Side-chain replacements in a minibinder against a DUF1569 protein

The target was a DUF1569 domain-containing protein from Flavobacteriaceae.

Target sequence: MPRDILAKLKEDTPAAWGMMTPQHMLEHLEMSYRIAAGQIQDFEIVTPLEYIEKVRETLWNYQPMPKNYGFPLLPKDKLADLKHENLDTAKKQLLEARKAYLQFFRENPNATTKNAVFGEPSKFEWELLERKHINHHFEQFGLW

Starting binder sequence: MDQEEKESKVFKALKFVMKRVMKAIDADEDDEEKKEKEKKKLKEQIKKIFDYIKKNLNGDDPQVFSLIEFQSYLLYMLDNN

The two are predicted to dock like this:
Amino acid sequence: MPRDILAKLKEDTPAAWGMMTPQHMLEHLEMSYRIAAGQIQDFEIVTPLEYIEKVRETLWNYQPMPKNYGFPLLPKDKLADLKHENLDTAKKQLLEARKAYLQFFRENPNATTKNAVFGEPSKFEWELLERKHINHHFEQFGLW
Amino acid sequence: MDQEEKESKVFKALKFVMKRVMKAIDADEDDEEKKEKEKKKLKEQIKKIFDYIKKNLNGDDPQVFSLIEFQSYLLYMLDNN
């Protein structure tokens, strides 16, 4: 994730779909990376055990994430409260979260962490997912 | 009803819907019209659950975040199977 692309994102950059602001999108991506790094794991896997392997196969077969499918289309007045002071702080925290994610799997290449849908994806499966996630939201805000 | 209890009910509903989605995808059903009706019902159930989430739960809770991402996956599987 290049810093130059994040530099293009301004507080008033419009989303091409959905109701997220730029900072909501960055904080959403930050949470995904912190889950992947094992920093947030107090949730349950919703996919029944007998389907986990089949569900994980879709990480390998599908192209981009569908538009407007995934993150809930909250009305603007129901968006999650922003946690960071401003957009620049959210950019720094996203980069720190991605760094922590990369470092976690560098130090623990055979580890797994939980994802509510995919169970316990491997390092490579997390990379497939996070690439789809980044591409989806960067396209959403015209960053690519 | 507190936040944890609401989350538990949503979690149970999503597991139930997931089982139905996976059964529909794996089903050896020859009747294409019957399959399409079942898919439509499942999409409606998924959307109702996520409308409830949008109105009643905090979107930055880790469990709710995971449930929300789950919706996109379920809808995508139904559309492509």

Nothing was measured experimentally; all structures and binding effects are computational predictions.

The first mutant carried D26Q in the binder's first helix. The starting design had no reliable pose, so the aspartate's partners were unknown. Predicted affinity was neither gained nor lost. The glutamine only grazed target Y51 and K54, and the start remained the working design.

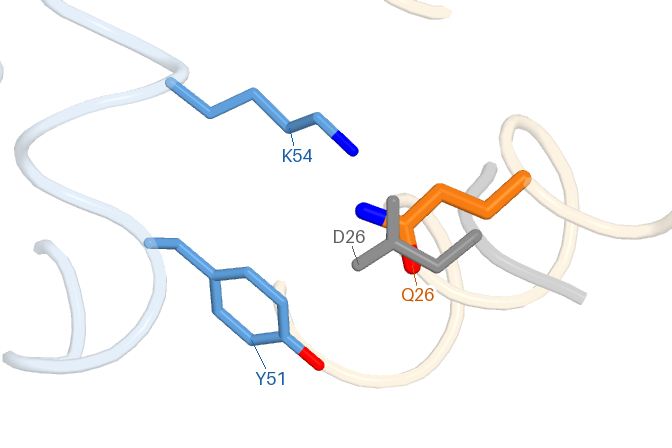
D26Q near target Y51 and K54, with the old side chain gray, the new one orange and target residues blue. In every panel, a dashed line is a polar contact in that particular model; the text follows the consensus of the predictions, so the two can differ.

Y73L replaced a third-helix tyrosine, likewise without assignable contacts. Predicted affinity stood level with that of the working design. The leucine lay against target V55, T58 and F118, a largely nonpolar patch, but brought no advantage and was not kept.

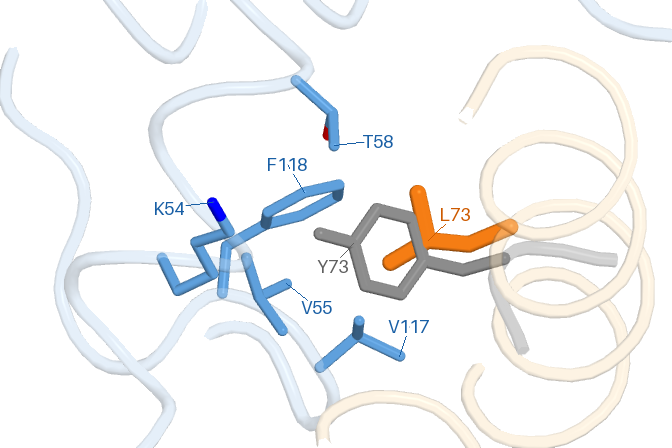
Y73L with target K54, V55, T58, V117 and F118.

Y73F removed only the hydroxyl of the same tyrosine. Judged against the working design, it conferred no appreciable change in predicted binding. The pose remained uncertain, so little could be learned about the hydroxyl, and tyrosine stayed.

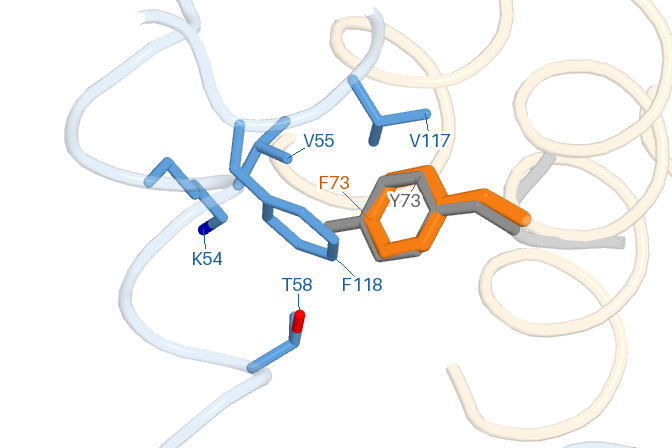
Y73F with target K54, V55, T58, V117 and F118.

Y76R exchanged another unplaced third-helix tyrosine for a positively charged residue. The prediction was parity in affinity. Again no dependable pose emerged, and the replacement was dropped.

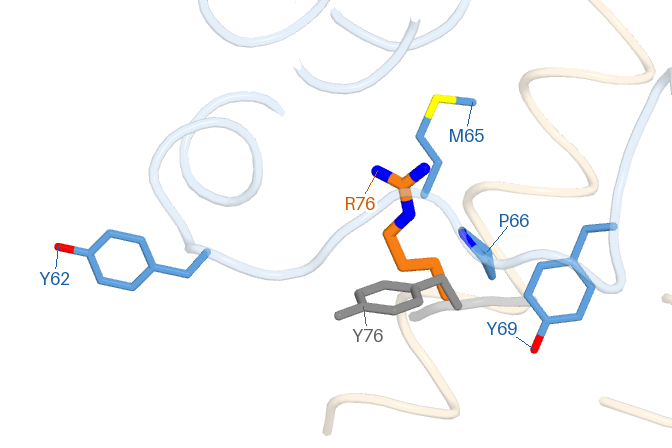
Y76R with target Y62, M65, P66 and Y69.

D60N neutralized a binder loop aspartate whose partners were also unknown. Set against the working design, the mutant showed superior predicted binding and took its place. The asparagine rested on target A80 and D81. Removing a negative charge beside D81 probably relieved repulsion while preserving the side chain's size and polarity.

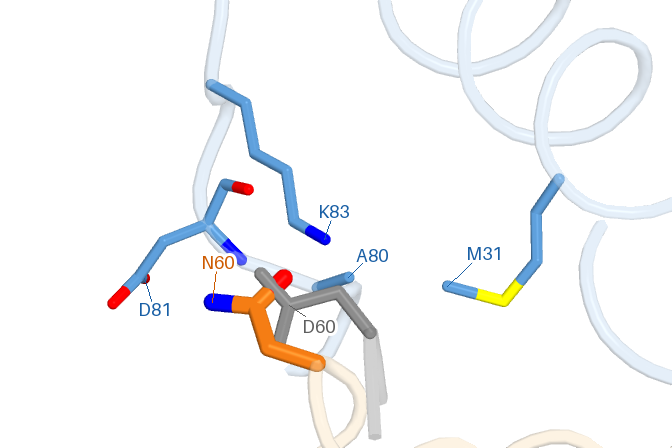
D60N with target M31, A80, D81 and K83.

F70V shortened a third-helix residue that had lain against target V46, T47 and V117. As a result, predicted affinity was gained, and the replacement was carried forward. The valine touched target V46, A116 and V117. Binder M22 and S66 gained packing and E69 a hydrogen bond, while K15, F50 and F65 lost contacts. A compact side chain may have let the helices settle better on this nonpolar surface.

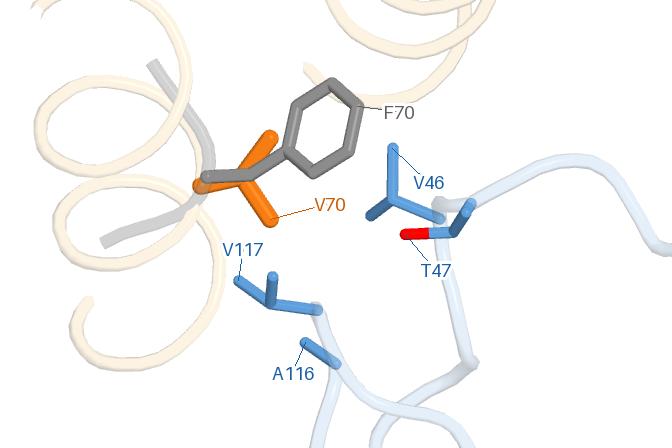
F70V with target V46, T47, A116 and V117.

Y73M altered a tyrosine that now contacted target V55, V117 and F118 and hydrogen-bonded to T58. Predicted affinity stood far below that of the working design, and tyrosine was retained. Methionine reached the same residues without the hydrogen bond, and binder E69 and S72 lost their contacts with target Y69. The rigid ring and its hydroxyl probably helped fix this pose; the earlier neutral replacements had been made before there was a settled pose to lose.

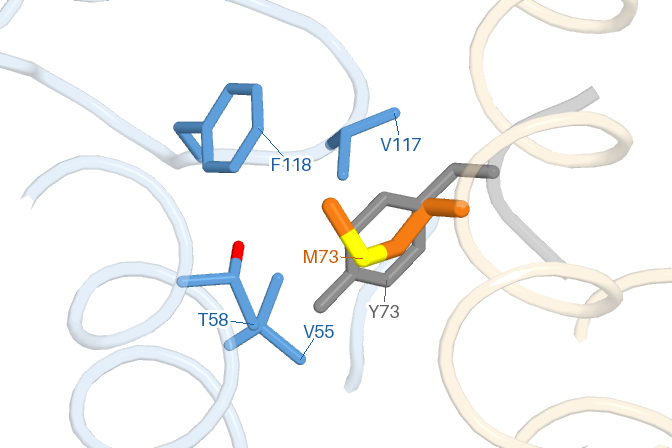
Y73M with target V55, T58, V117 and F118.

K15R changed a first-helix lysine that only brushed target V46. It conferred improved predicted binding and joined the working design. The arginine lay along V46 and hydrogen-bonded to the backbone of target I45 and V46. Its longer reach and multiple donors plausibly suited this exposed loop better than lysine did.

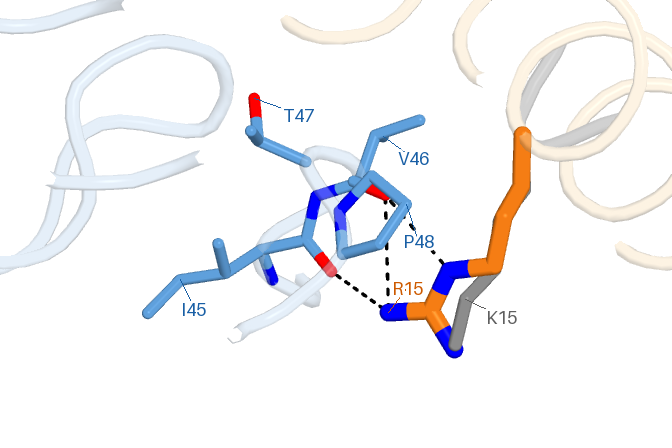
K15R with target I45, V46, T47 and P48.

S72T added a methyl group to a third-helix serine resting on target Y69. The outcome was parity in predicted affinity. Threonine kept that contact, suggesting room for another small hydroxyl-bearing residue, but it was not adopted.

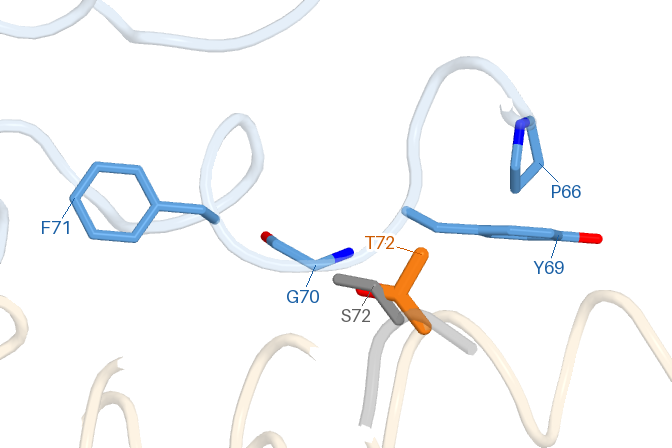
S72T with target P66, Y69, G70 and F71.

S72L put a larger, nonpolar residue in place of the same serine beside target Y69. Predicted binding proved inferior to that of the working design, and serine stayed. The leucine left Y69 and only skimmed target L73, while binder D79 took up contact with Y69. The site seemed to prefer a small, polar side chain.

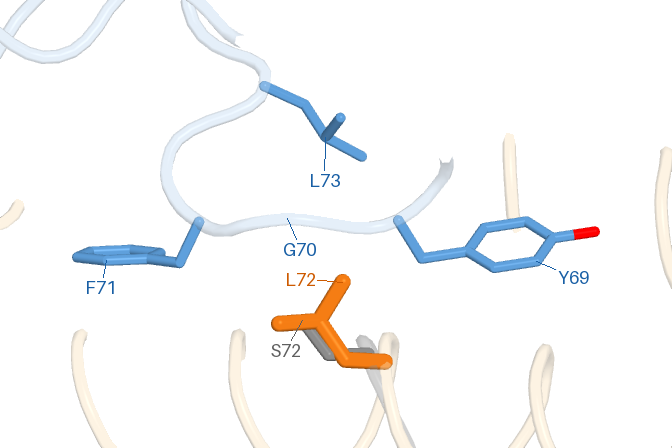
S72L with target Y69, G70, F71 and L73.

F65A removed a third-helix ring that covered target H28, M31, S32 and I35. Predicted affinity was neither gained nor lost, and phenylalanine remained. Alanine touched only M31, while binder Y73 gained a hydrogen bond to the backbone of target V55. That bond may have offset some lost packing, but the ring was evidently dispensable in this design.

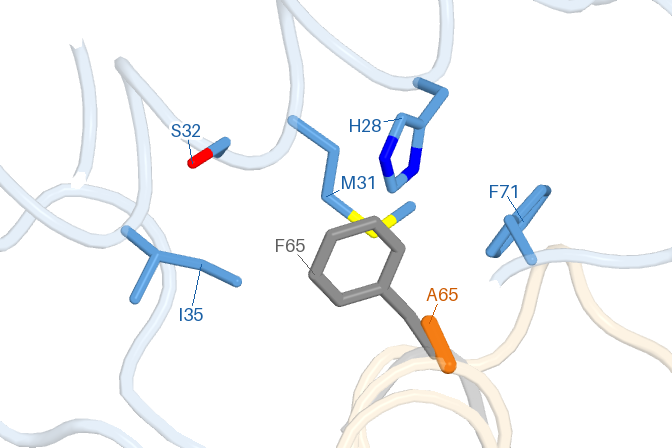
F65A with target H28, M31, S32, I35 and F71.

R15V replaced the arginine that lay on target V46 and bonded to the I45 and V46 backbone. Predicted affinity stood level with that of the working design, which kept arginine. Valine preserved only the V46 packing; binder P62 gained target D42, and Y73 lost packing on T58. Since both residues packed on V46 where lysine had scarcely reached it, that contact may have mattered more than the hydrogen bonds.

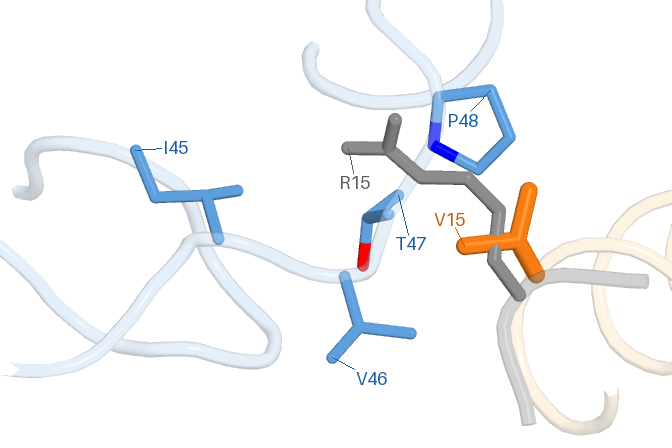
R15V with target I45, V46, T47 and P48.

F11V trimmed a first-helix phenylalanine lying across target E44, I45 and V46. Judged against the working design, it conferred improved predicted binding and was carried forward. Valine touched only E44, but binder R15 now formed a salt bridge with E44 and reached target P48, and binder Y76 met target Y62. Although S72 lost target Y69, removing the ring apparently gave the neighboring arginine a better approach.

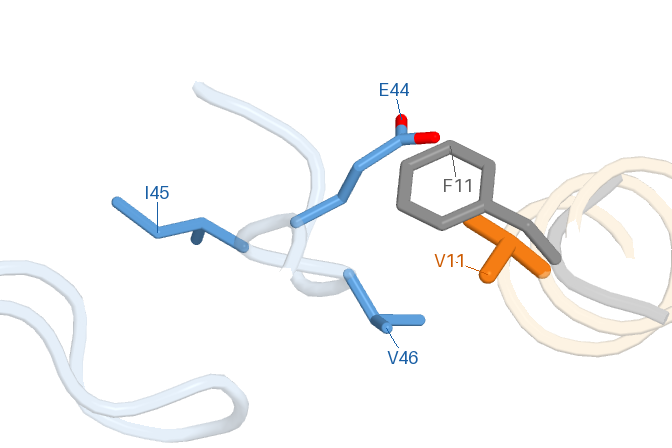
F11V with target E44, I45 and V46.

K54Q neutralized a lysine in the binder's second helix that rested on target P75. The prediction was a loss of affinity, so lysine stayed. Glutamine bonded to the backbone of target P72 and touched L74 and L79, but binder Y73 lost its hydrogen bond to T58, and Y76 left target Y62. The local gains may have come at the expense of the third helix's fit.

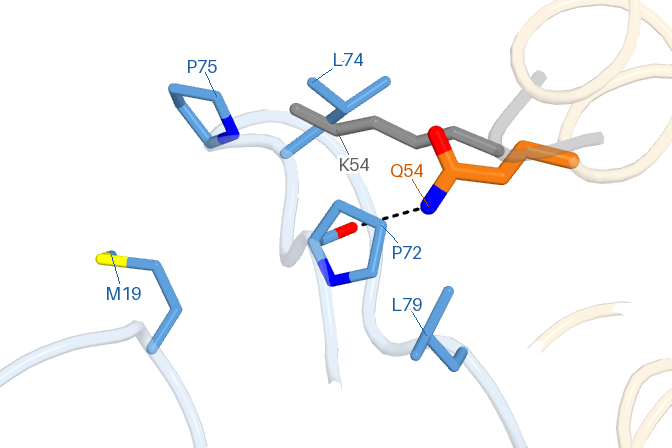
K54Q with target M19, P72, L74, P75 and L79.

Y76W enlarged a binder tyrosine that lay against target Y62 and hydrogen-bonded to the N61 backbone. Its predicted binding was inferior, and the working design was unchanged. Tryptophan instead contacted target T58, Q63 and P66, and binder Y73 again lost its bond to T58. The bulkier ring probably could not reproduce the hydroxyl's anchoring and disturbed its neighbor.

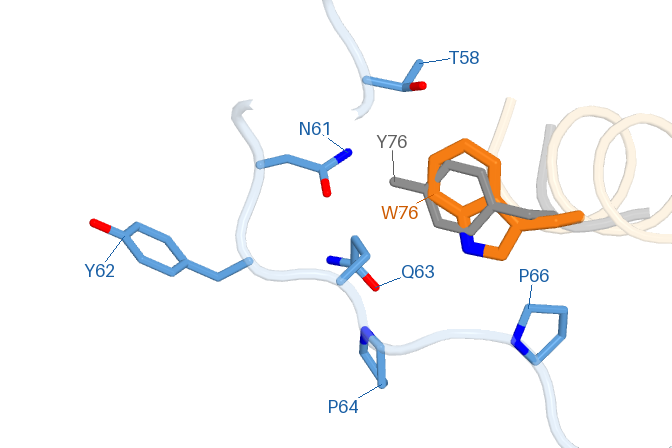
Y76W with target T58, N61, Y62, Q63, P64 and P66.

P62L replaced a proline near the start of the binder's third helix, in contact with target I40. Much predicted affinity was lost, and proline was retained. Leucine reached target I40, D42 and F43, but the pose shifted, separating binder V11 from E44, F65 from S32 and S66 from F43. The compact, rigid proline probably held the helix in a position that leucine could not.

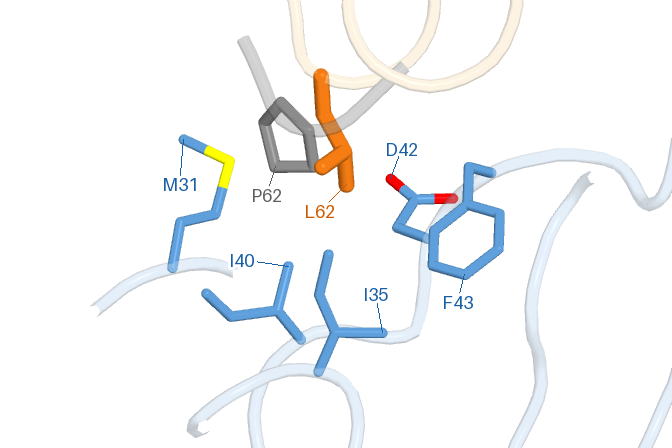
P62L with target M31, I35, I40, D42 and F43.

F65S put a small polar residue in place of the ring over target H28, M31, S32 and I35. Predicted affinity stood far below that of the working design, and the mutant was discarded. Serine touched only M31, while binder S66 lost target F43 and Y76 lost Y62. Alanine had been tolerated with the same local contact, so lost bulk alone was an insufficient explanation. Serine's polarity or weaker helix preference may have been responsible, though F11V had also been added in the meantime.

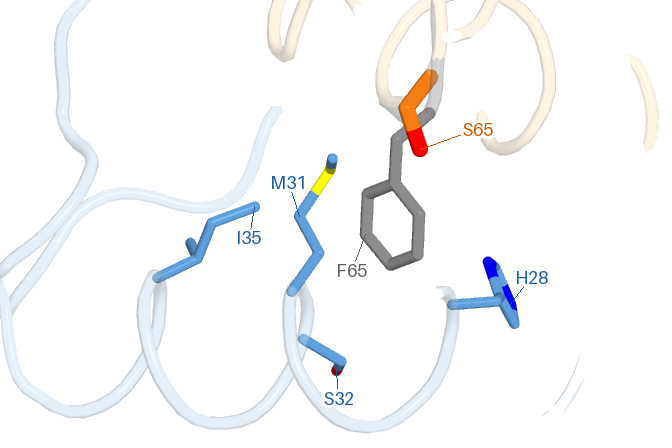
F65S with target H28, M31, S32 and I35.

The best design overall carried F11V+K15R+D60N+F70V. It had a confidently modelled interface and far better predicted binding than the start.

Final binder sequence: MDQEEKESKVVKALRFVMKRVMKAIDADEDDEEKKEKEKKKLKEQIKKIFDYIKKNLNGNDPQVFSLIEVQSYLLYMLDNN

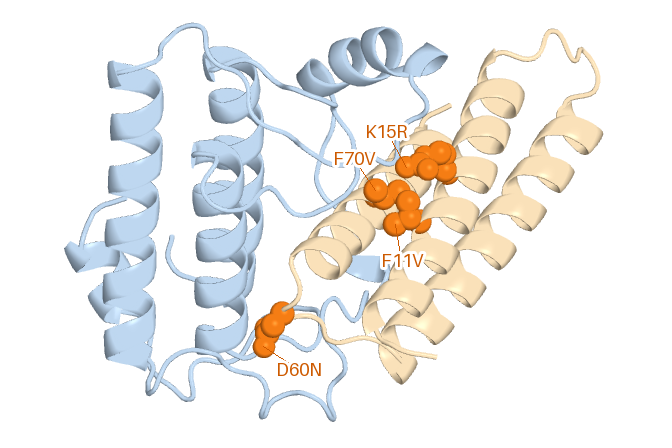
The final complex, with the target pale blue, the binder pale orange and side chains differing from the start as orange spheres.

The predictions favored an interface carried by the binder's first and third helices. Along the target's E44 to P48 loop, they preferred compact valines to phenylalanines at binder positions 11 and 70, and arginine to lysine at 15, although valine matched arginine before F11V. Binder M18 and M22 added nonpolar packing, D26 paired with target K54, and E69 hydrogen-bonded to target N115 and H133, though these contributions were not isolated.

Tyrosine was favored at binder position 73, over target V55, T58, V117 and F118, and at 76, beside target N61 and Y62. The other binder preferences were a neutral amide at 60 near target D81, proline at 62, a nonpolar residue at 65, a small hydroxyl-bearing residue at 72 and lysine at 54. The predictions disfavored extra bulk at 62, 72 and 76, serine at 65, methionine at 73, and new local contacts that came at the cost of the tyrosines' hold on the target.